Minibinder variants against a Demerecviridae ribonuclease H

The target is ribonuclease H from unclassified Demerecviridae: MAKYLIATDGGARGNGDGTGASAWAFVVYDEGEFRKGSKSEGYPKHHRYTNNAMESLAILEALRWADRRPPHTDVTIFTDSNYMVQTINQWMWGWARSGWTKKSKGEIQNLETIKQIHAIIAKGERVILVKHVKGHQVGNSFEATSNREADALCNVKMDEIEFETEVLK

The starting minibinder is: MLSEKEQASIDREQNVPALQLMGDLFKELMKSLKAGKKENPERNKLLKAGIKYLMALLKATDREKID

Predicted complex (target, then binder):
């Protein structure tokens, strides 16, 4: 049975509030921690393309990749987003039971993305673990180096967007 | 002989610095283009072509893209 390790990252420039280019990335490694491949995408500024939106989209896209694998292909997803770890491992299950509403005030941010994440995990076809890693660590551990690779892909994509929107126009 | 984990770590470590170096070069070329004088259009054409080539090289060095 194959198992994969997937590093994810997402970000947005200009305070992370949708005033600059944004991107998400994921990198897939096999159980021996060898790189299998990656996917990433960048976007021009948009008010909905926040840091948290990109973090959530990185995980959704990684889960879509995993969902296309044979059944029982287990995955561990790494993210430096405490927001996403708490959402996936705790909050979204309560929201799903209550019809996707909060008991308290406010709306659920990134709801459409979170619903799709929930739908994939709730299938129960594989073991999916979502683990927190500290971002921007130095050192040679798998968690540190894989997070740096996902971050580097995000930066490349945001650089491409800035070139296309600022220079080629 | 390197263990499997050491080989995997070296592979990751080689890819990350390459991406970072190419990103740094891209930023410097962008700065140069923005600082360039309007009266030298051939320099600006060459810089734009170089940046496009670097972007294509970055995509070509992304090993084992995922469907």
């Amino acid at each position: 049975m194959a198992k994969y390790l997937i590093a994810t990252d997402g970000g947005a420039r200009g305070n992370g509030d949708g005033t600059g280019a944004s991107a998400w990335a994921f990198v897939v490694y096999d159980e021996g921690e060898f790189r299998k491949g990656s996917k990433s995408e960048g976007y021009p500024k948009h008010h909905r393309y926040t840091n948290n939106a990109m973090e959530s989209l990185a995980i959704l896209e990684a889960l879509r990749w995993a969902d296309r694998r044979p059944p029982h292909t287990d995955v561990t997803i790494f993210t430096d987003s405490n927001y996403m770890v708490q959402t996936i491992n705790q909050w979204m299950w309560g929201w799903a039971r209550s019809g996707w509403t909060k008991k308290s005030k406010g709306e659920i941010q990134n709801l459409e993305t979170i619903k799709q994440i929930h739908a994939i995990i709730a299938k129960g076809e594989r073991v999916i673990l979502v683990k927190h890693v500290k971002g921007h660590q130095v050192g040679n551990s798998f968690e540190a180096t894989s997070n740096r690779e996902a971050d580097a892909l995000c930066n490349v994509k945001m650089d491409e967007i800035e070139f296309e929107t600022e220079v080629l126009k | 002989m390197l263990s499997e984990k050491e080989q995997a770590s070296i592979d990751r470590e080689q890819n990350v610095p390459a991406l970072q170096l190419m990103g740094d070069l891209f930023k410097e070329l962008m700065k140069s283009l923005k600082a360039g004088k309007k009266e030298n259009p051939e320099r600006n054409k060459l810089l734009k072509a170089g940046i496009k080539y670097l972007m294509a090289l970055l995509k070509a060095t992304d090993r084992e893209k995922i469907d």

All structures and outcomes here are computed predictions, and none has been tested by experiment.

Design 1. Changing binder methionine 30 to tyrosine has essentially no effect on predicted binding. Neither version can be placed reliably on the target, so this replacement in the first helix has no contacts to compare. The starting sequence remains the working design.

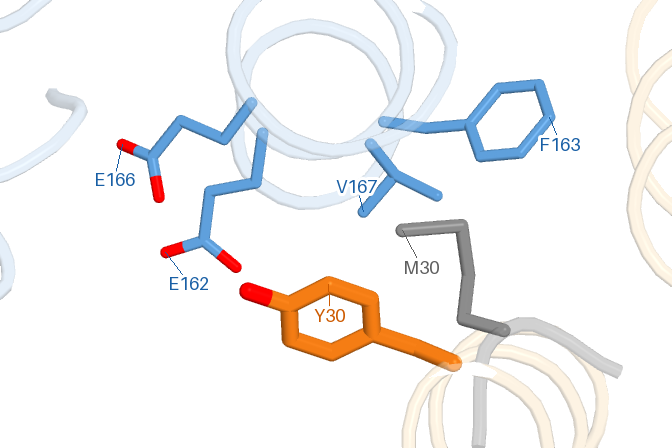
Methionine 30 (old side chain, gray) to tyrosine (new, orange), with target Glu162, Phe163, Glu166 and Val167 in blue. Dashes in these pictures mark polar contacts in a single prediction; some don't hold up in repeat predictions, and the text doesn't count them.

Design 2. Changing glutamate 4 to lysine and leucine 58 to isoleucine makes predicted binding stronger. The binder now takes a defined position, yet its Lys4 only grazes target Phe34 and its Ile58 has no lasting contact, so the contacts do not explain the gain. Both replacements enter the working design.

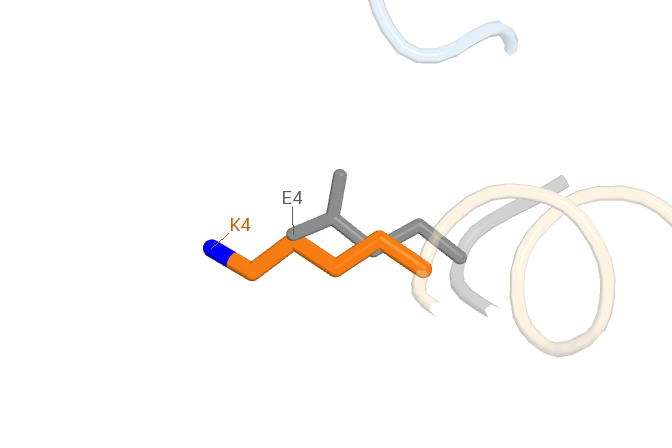
Glutamate 4 to lysine, with no target residue near enough to draw.

Design 3. The pair leucine 19 to glycine and lysine 37 to glutamine is predicted to be highly unfavorable for binding. Binder Leu19 rests against target Glu149, Ala152 and Leu153, while its loop residue Lys37 has no steady partner. The variant cannot be placed reliably. Glycine plausibly removes packing and loosens the helix, though the two replacements are not separated.

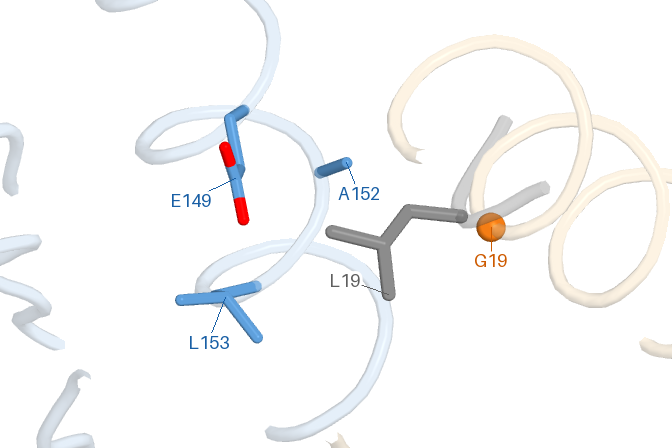
Leucine 19 to glycine, with target Glu149, Ala152 and Leu153.

Design 4. Carrying glutamine 20 to aspartate, the binder is impaired in predicted binding relative to the working design. Gln20 has no lasting contact, and Asp20 only brushes target Ala152. Binder Asp11 loses its packing with target Phe34 and its hydrogen bond to the Arg35 backbone, which new contacts elsewhere apparently do not offset.

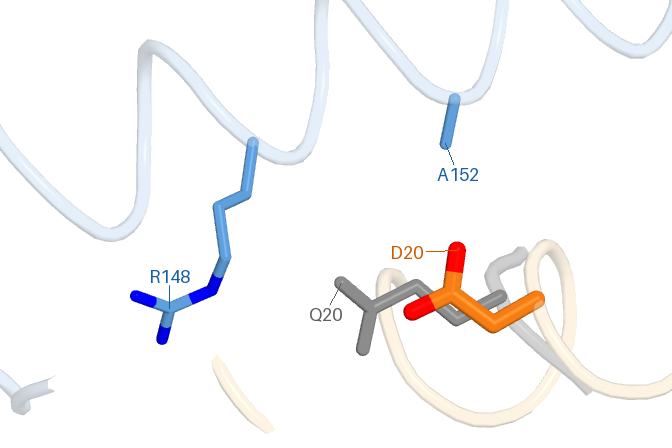
Glutamine 20 to aspartate, with target Arg148 and Ala152.

Design 5. Changing alanine 8 to tryptophan and lysine 65 to tyrosine greatly weakens predicted binding. Binder Ala8 sits against target Glu33 and Phe34, whereas Lys65, in the binder's tail, holds no steady contact. The variant's placement becomes uncertain. Crowding at position 8 is plausible, but either replacement could contribute.

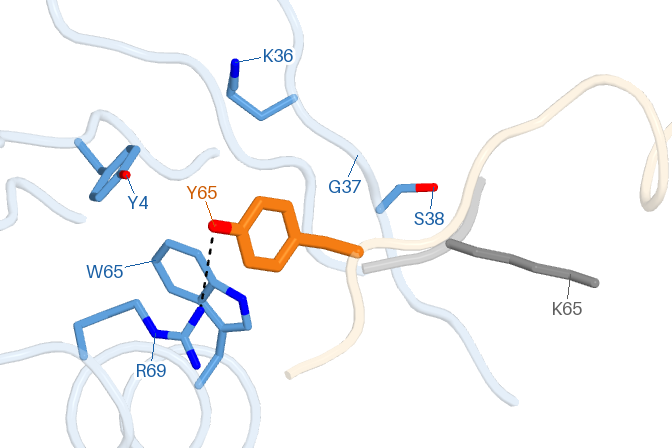
Lysine 65 to tyrosine, with target Tyr4, Lys36, Gly37, Ser38, Trp65 and Arg69.

Design 6. Changing lysine 65 to arginine makes modelled binding weaker. Both side chains are positive and neither engages the target steadily, so there is no local explanation. Farther away, binder Asp11 loses its hold on target Phe34 and Arg35, and binder Lys27 approaches the like-charged target Arg13, either of which may be costly.

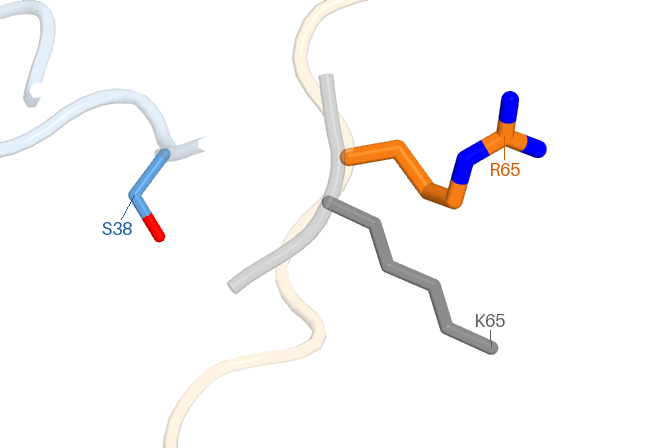
Lysine 65 to arginine, with target Ser38.

Design 7. Alanine 8 to tryptophan, on its own, is unfavorable for predicted binding. Where the alanine methyl fits against target Glu33 and Phe34, an indole ring is probably too bulky, and the binder no longer settles in a defined position. The loss is smaller than in design 5, suggesting that binder Tyr65 adds to the penalty there.

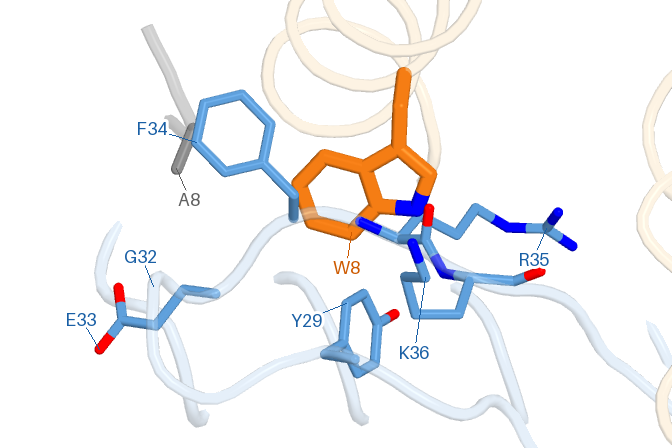
Alanine 8 to tryptophan, laid onto the earlier design's pose, with target Tyr29 and Gly32 through Lys36.

Design 8. With isoleucine 51 to arginine and isoleucine 58 to leucine, the binder is expected to bind less well than the working design. Neither isoleucine, both in the second helix, has a steady target contact. Arg51 forms salt bridges with target Glu160 and Glu164 and lies against Phe163, while binder Leu58 meets target Leu153. Contacts along the first helix also shift, and binder Asp11 loses its hydrogen bond to target Arg35. Added contacts evidently need not mean a better overall fit.

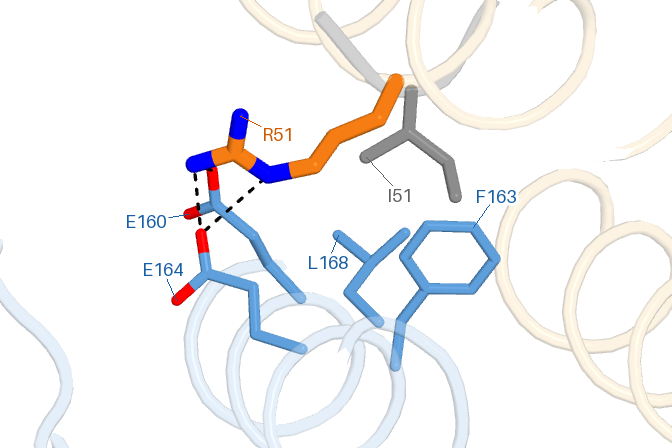
Isoleucine 51 to arginine, the old binder laid onto the new pose, with target Glu160, Phe163, Glu164 and Leu168.

Design 9. Changing leucine 19 to lysine weakens predicted binding. Leucine covers target Glu149, Ala152 and Leu153, but lysine only skims Leu153. This largely nonpolar patch seems to suit a charged side chain poorly, and a new salt bridge from binder Glu13 to target Arg148 does not compensate.

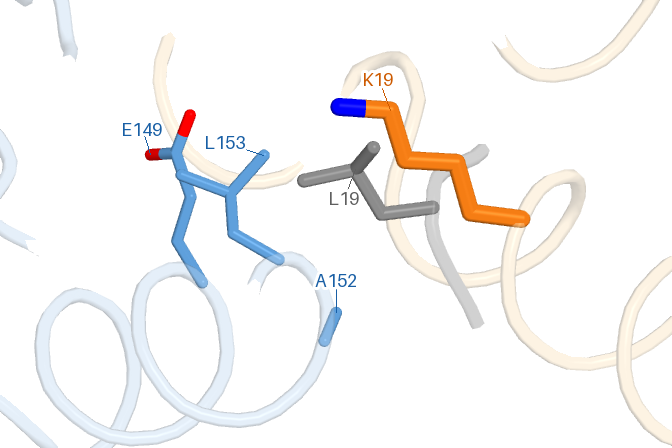
Leucine 19 to lysine, with target Glu149, Ala152 and Leu153.

Design 10. The pair valine 16 to asparagine and arginine 63 to threonine is unfavorable for computed binding. Binder Val16 leans on target Arg148 and Glu149, while binder Arg63 scarcely reaches target Arg35. The variant has no reliable placement. Losing valine's nonpolar packing is the likelier cause, though it is not tested alone.

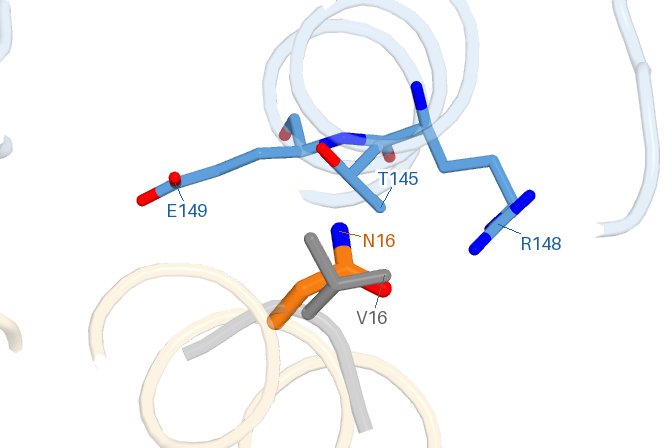
Valine 16 to asparagine, with target Thr145, Arg148 and Glu149.

Design 11. Changing methionine 30 to valine makes predicted binding weaker. Methionine reaches target Phe163 and Val167, and with valine the binder's position becomes uncertain. The shorter, beta-branched side chain probably cannot span that gap and is less suited to a helix.

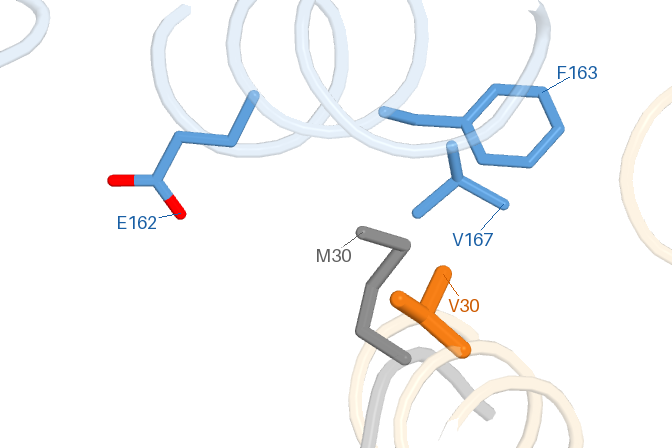
Methionine 30 to valine, with target Glu162, Phe163 and Val167.

Design 12. Carrying arginine 12 to isoleucine and asparagine 15 to glycine, the binder falls behind the working design in predicted binding. Arg12 lies against target Tyr29 and Phe142, forms a salt bridge with Glu33, and hydrogen bonds to the Glu33 backbone and Thr145. Binder Asn15 touches target Arg35. The variant cannot be placed with confidence. Isoleucine cannot make those polar bonds and glycine may destabilize the helix, so both could contribute.

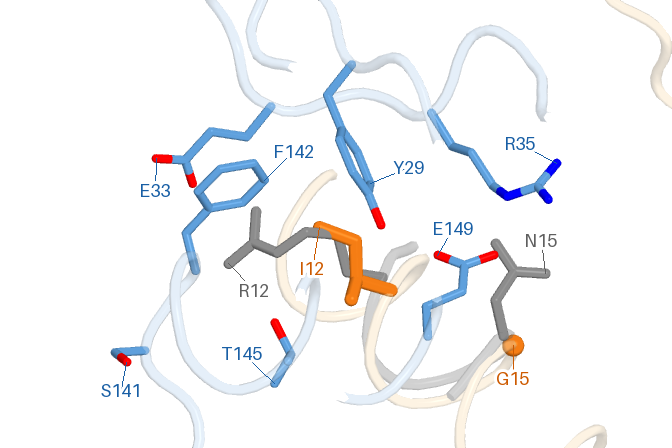
Arginine 12 to isoleucine and asparagine 15 to glycine, with target residues including Tyr29, Glu33, Arg35, Phe142 and Thr145.

Design 13. Changing methionine 22 to isoleucine and aspartate 24 to valine greatly improves predicted binding. Met22 has no steady contact, but Ile22 makes a nonpolar one with target Val156. Position 24 has no lasting partner before or after. Along the same helix, binder Met30 trades target Val167 for Glu162 and Glu166, and binder Leu33 also reaches Glu166. This extended packing may explain the gain, but the credit belongs to the pair, and both enter the working design.

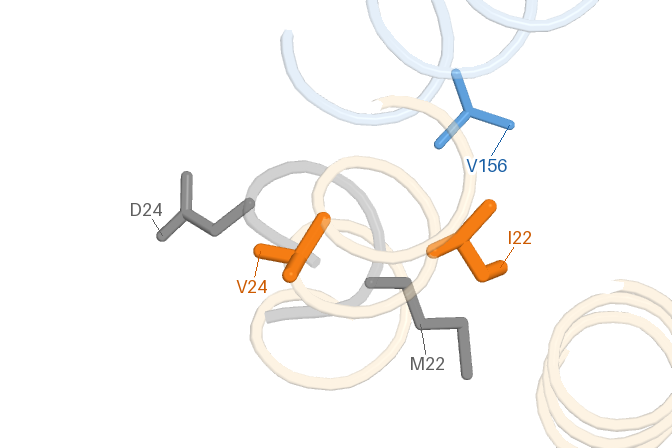
Methionine 22 to isoleucine and aspartate 24 to valine, with target Val156.

Design 14. Changing leucine 19 to valine makes predicted binding much weaker. Valine keeps target Ala152 and Leu153 but loses Val156, and binder Leu33 and Lys34 let go of target Glu166. Being nonpolar appears insufficient here without leucine's reach.

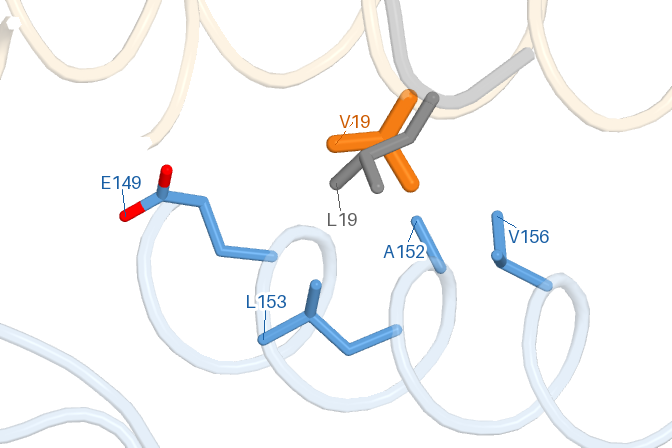
Leucine 19 to valine, with target Glu149, Ala152, Leu153 and Val156.

Design 15. The pair alanine 8 to valine and isoleucine 66 to methionine is about neutral for predicted binding. Val8 retains alanine's contacts with target Glu33 and Phe34. Binder Met66 covers target Phe26, Val28, Gly37, Ser38 and Trp65, as isoleucine does, and adds Lys36. Both sites seem to accept modest nonpolar changes, and neither replacement is kept.

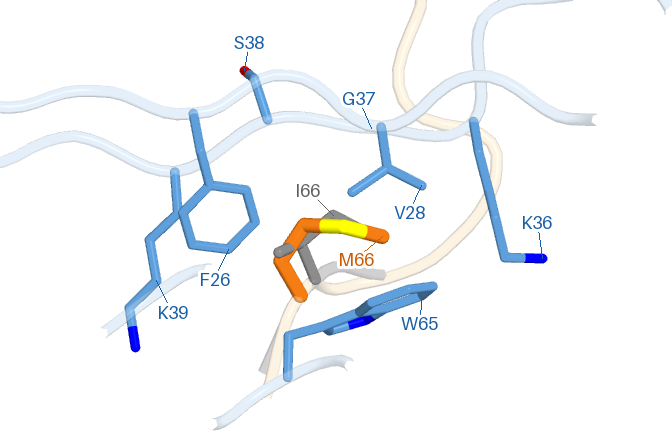
Isoleucine 66 to methionine, with target Phe26, Val28, Lys36 through Lys39, and Trp65.

Design 16. Carrying leucine 29 to isoleucine, the binder is severely impaired in modelled binding relative to the working design. Leucine's contact with target Phe163 disappears, as does a hydrogen bond from binder Arg63 to the target Arg35 backbone. The isomers are equal in size, so branching nearer the backbone probably spoils the fit against the ring.

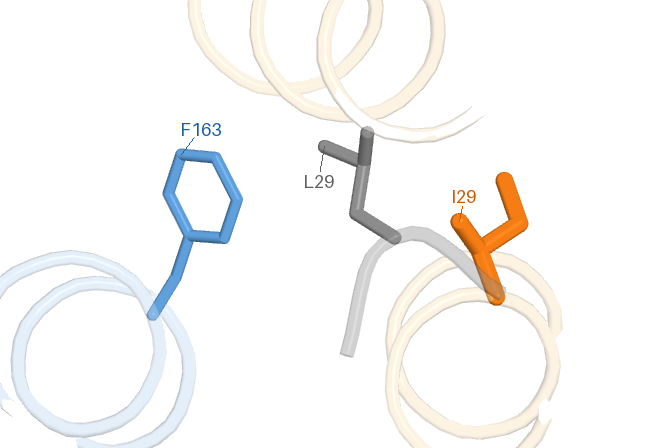
Leucine 29 to isoleucine, with target Phe163.

Design 17. Changing lysine 4 to leucine improves predicted binding. Either residue only grazes target Phe34, so direct contact explains little. Nearby, binder Arg12 gains packing with target Thr145, and binder Asp11 comes to rest against target Arg35, giving up Phe34 and its hydrogen bond to the Arg35 backbone. The helix may simply seat better. Leu4 enters the working design.

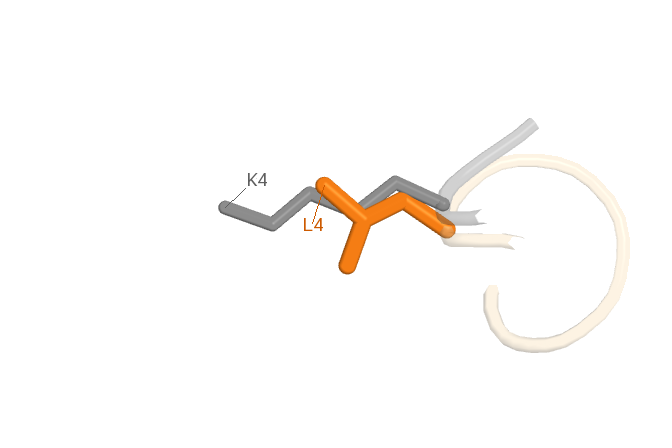
Lysine 4 to leucine, with no target residue near enough to draw.

Design 18. Changing glutamine 7 to leucine and isoleucine 66 to tyrosine makes predicted binding essentially no different. Leu7 meets target Phe34 just as glutamine does. Binder Tyr66 keeps isoleucine's contacts with target Phe26, Val28, Gly37, Ser38, Lys39 and Trp65, suggesting room for a ring but no clear benefit. Neither replacement is kept.

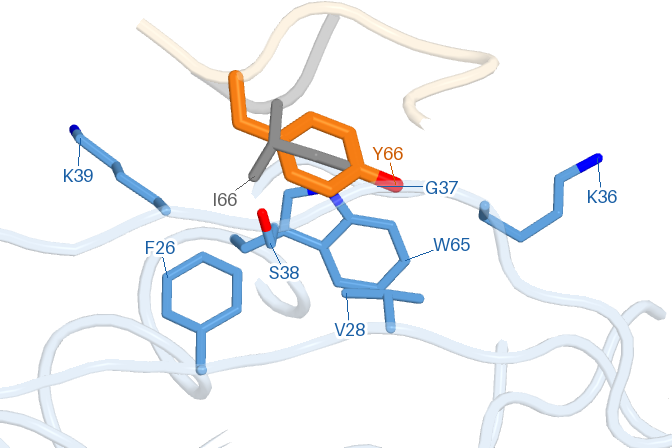
Isoleucine 66 to tyrosine, with target Phe26, Val28, Lys36 through Lys39, and Trp65.

The best overall is design 17, which differs from the start by Leu4, Ile22, Val24 and Ile58 and is predicted to bind far better: MLSLKEQASIDREQNVPALQLIGVLFKELMKSLKAGKKENPERNKLLKAGIKYLMALIKATDREKID

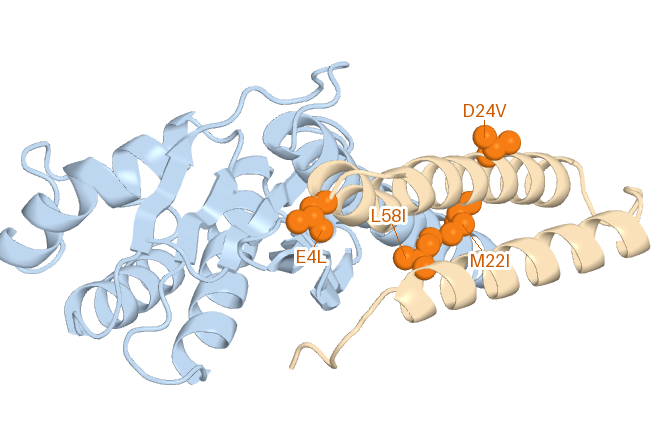
The final complex, with the target pale blue, the binder pale orange and side chains that differ from the start as orange spheres.

The predictions favor a binder helix that lays a nonpolar face along the target helix from Arg148 to Val167. Binder Val16, Leu19 and Ile22 cover the stretch up to target Val156, and binder Phe26, Leu29 and Met30 gather around target Phe163. Shape appears to matter as well as polarity: leucine is preferred at 19 and 29, and methionine over valine at 30. Toward the start of the helix, the favored designs keep a small side chain at 8 and an arginine at 12 that bonds to target Glu33 and Thr145.

In these models the binder's tail pairs its backbone with target Lys36, bridges its Asp62 to target Arg35, and sets a sizeable hydrophobic or aromatic residue at 66 against target Phe26, Val28 and Trp65. The predictions disfavor tryptophan at binder position 8, a shorter or charged residue at 19, beta-branching at 29 or 30 and, for less clear reasons, aspartate at 20 and arginine at 65. The preferences at 12, 16 and 22 rest on paired replacements and are less certain.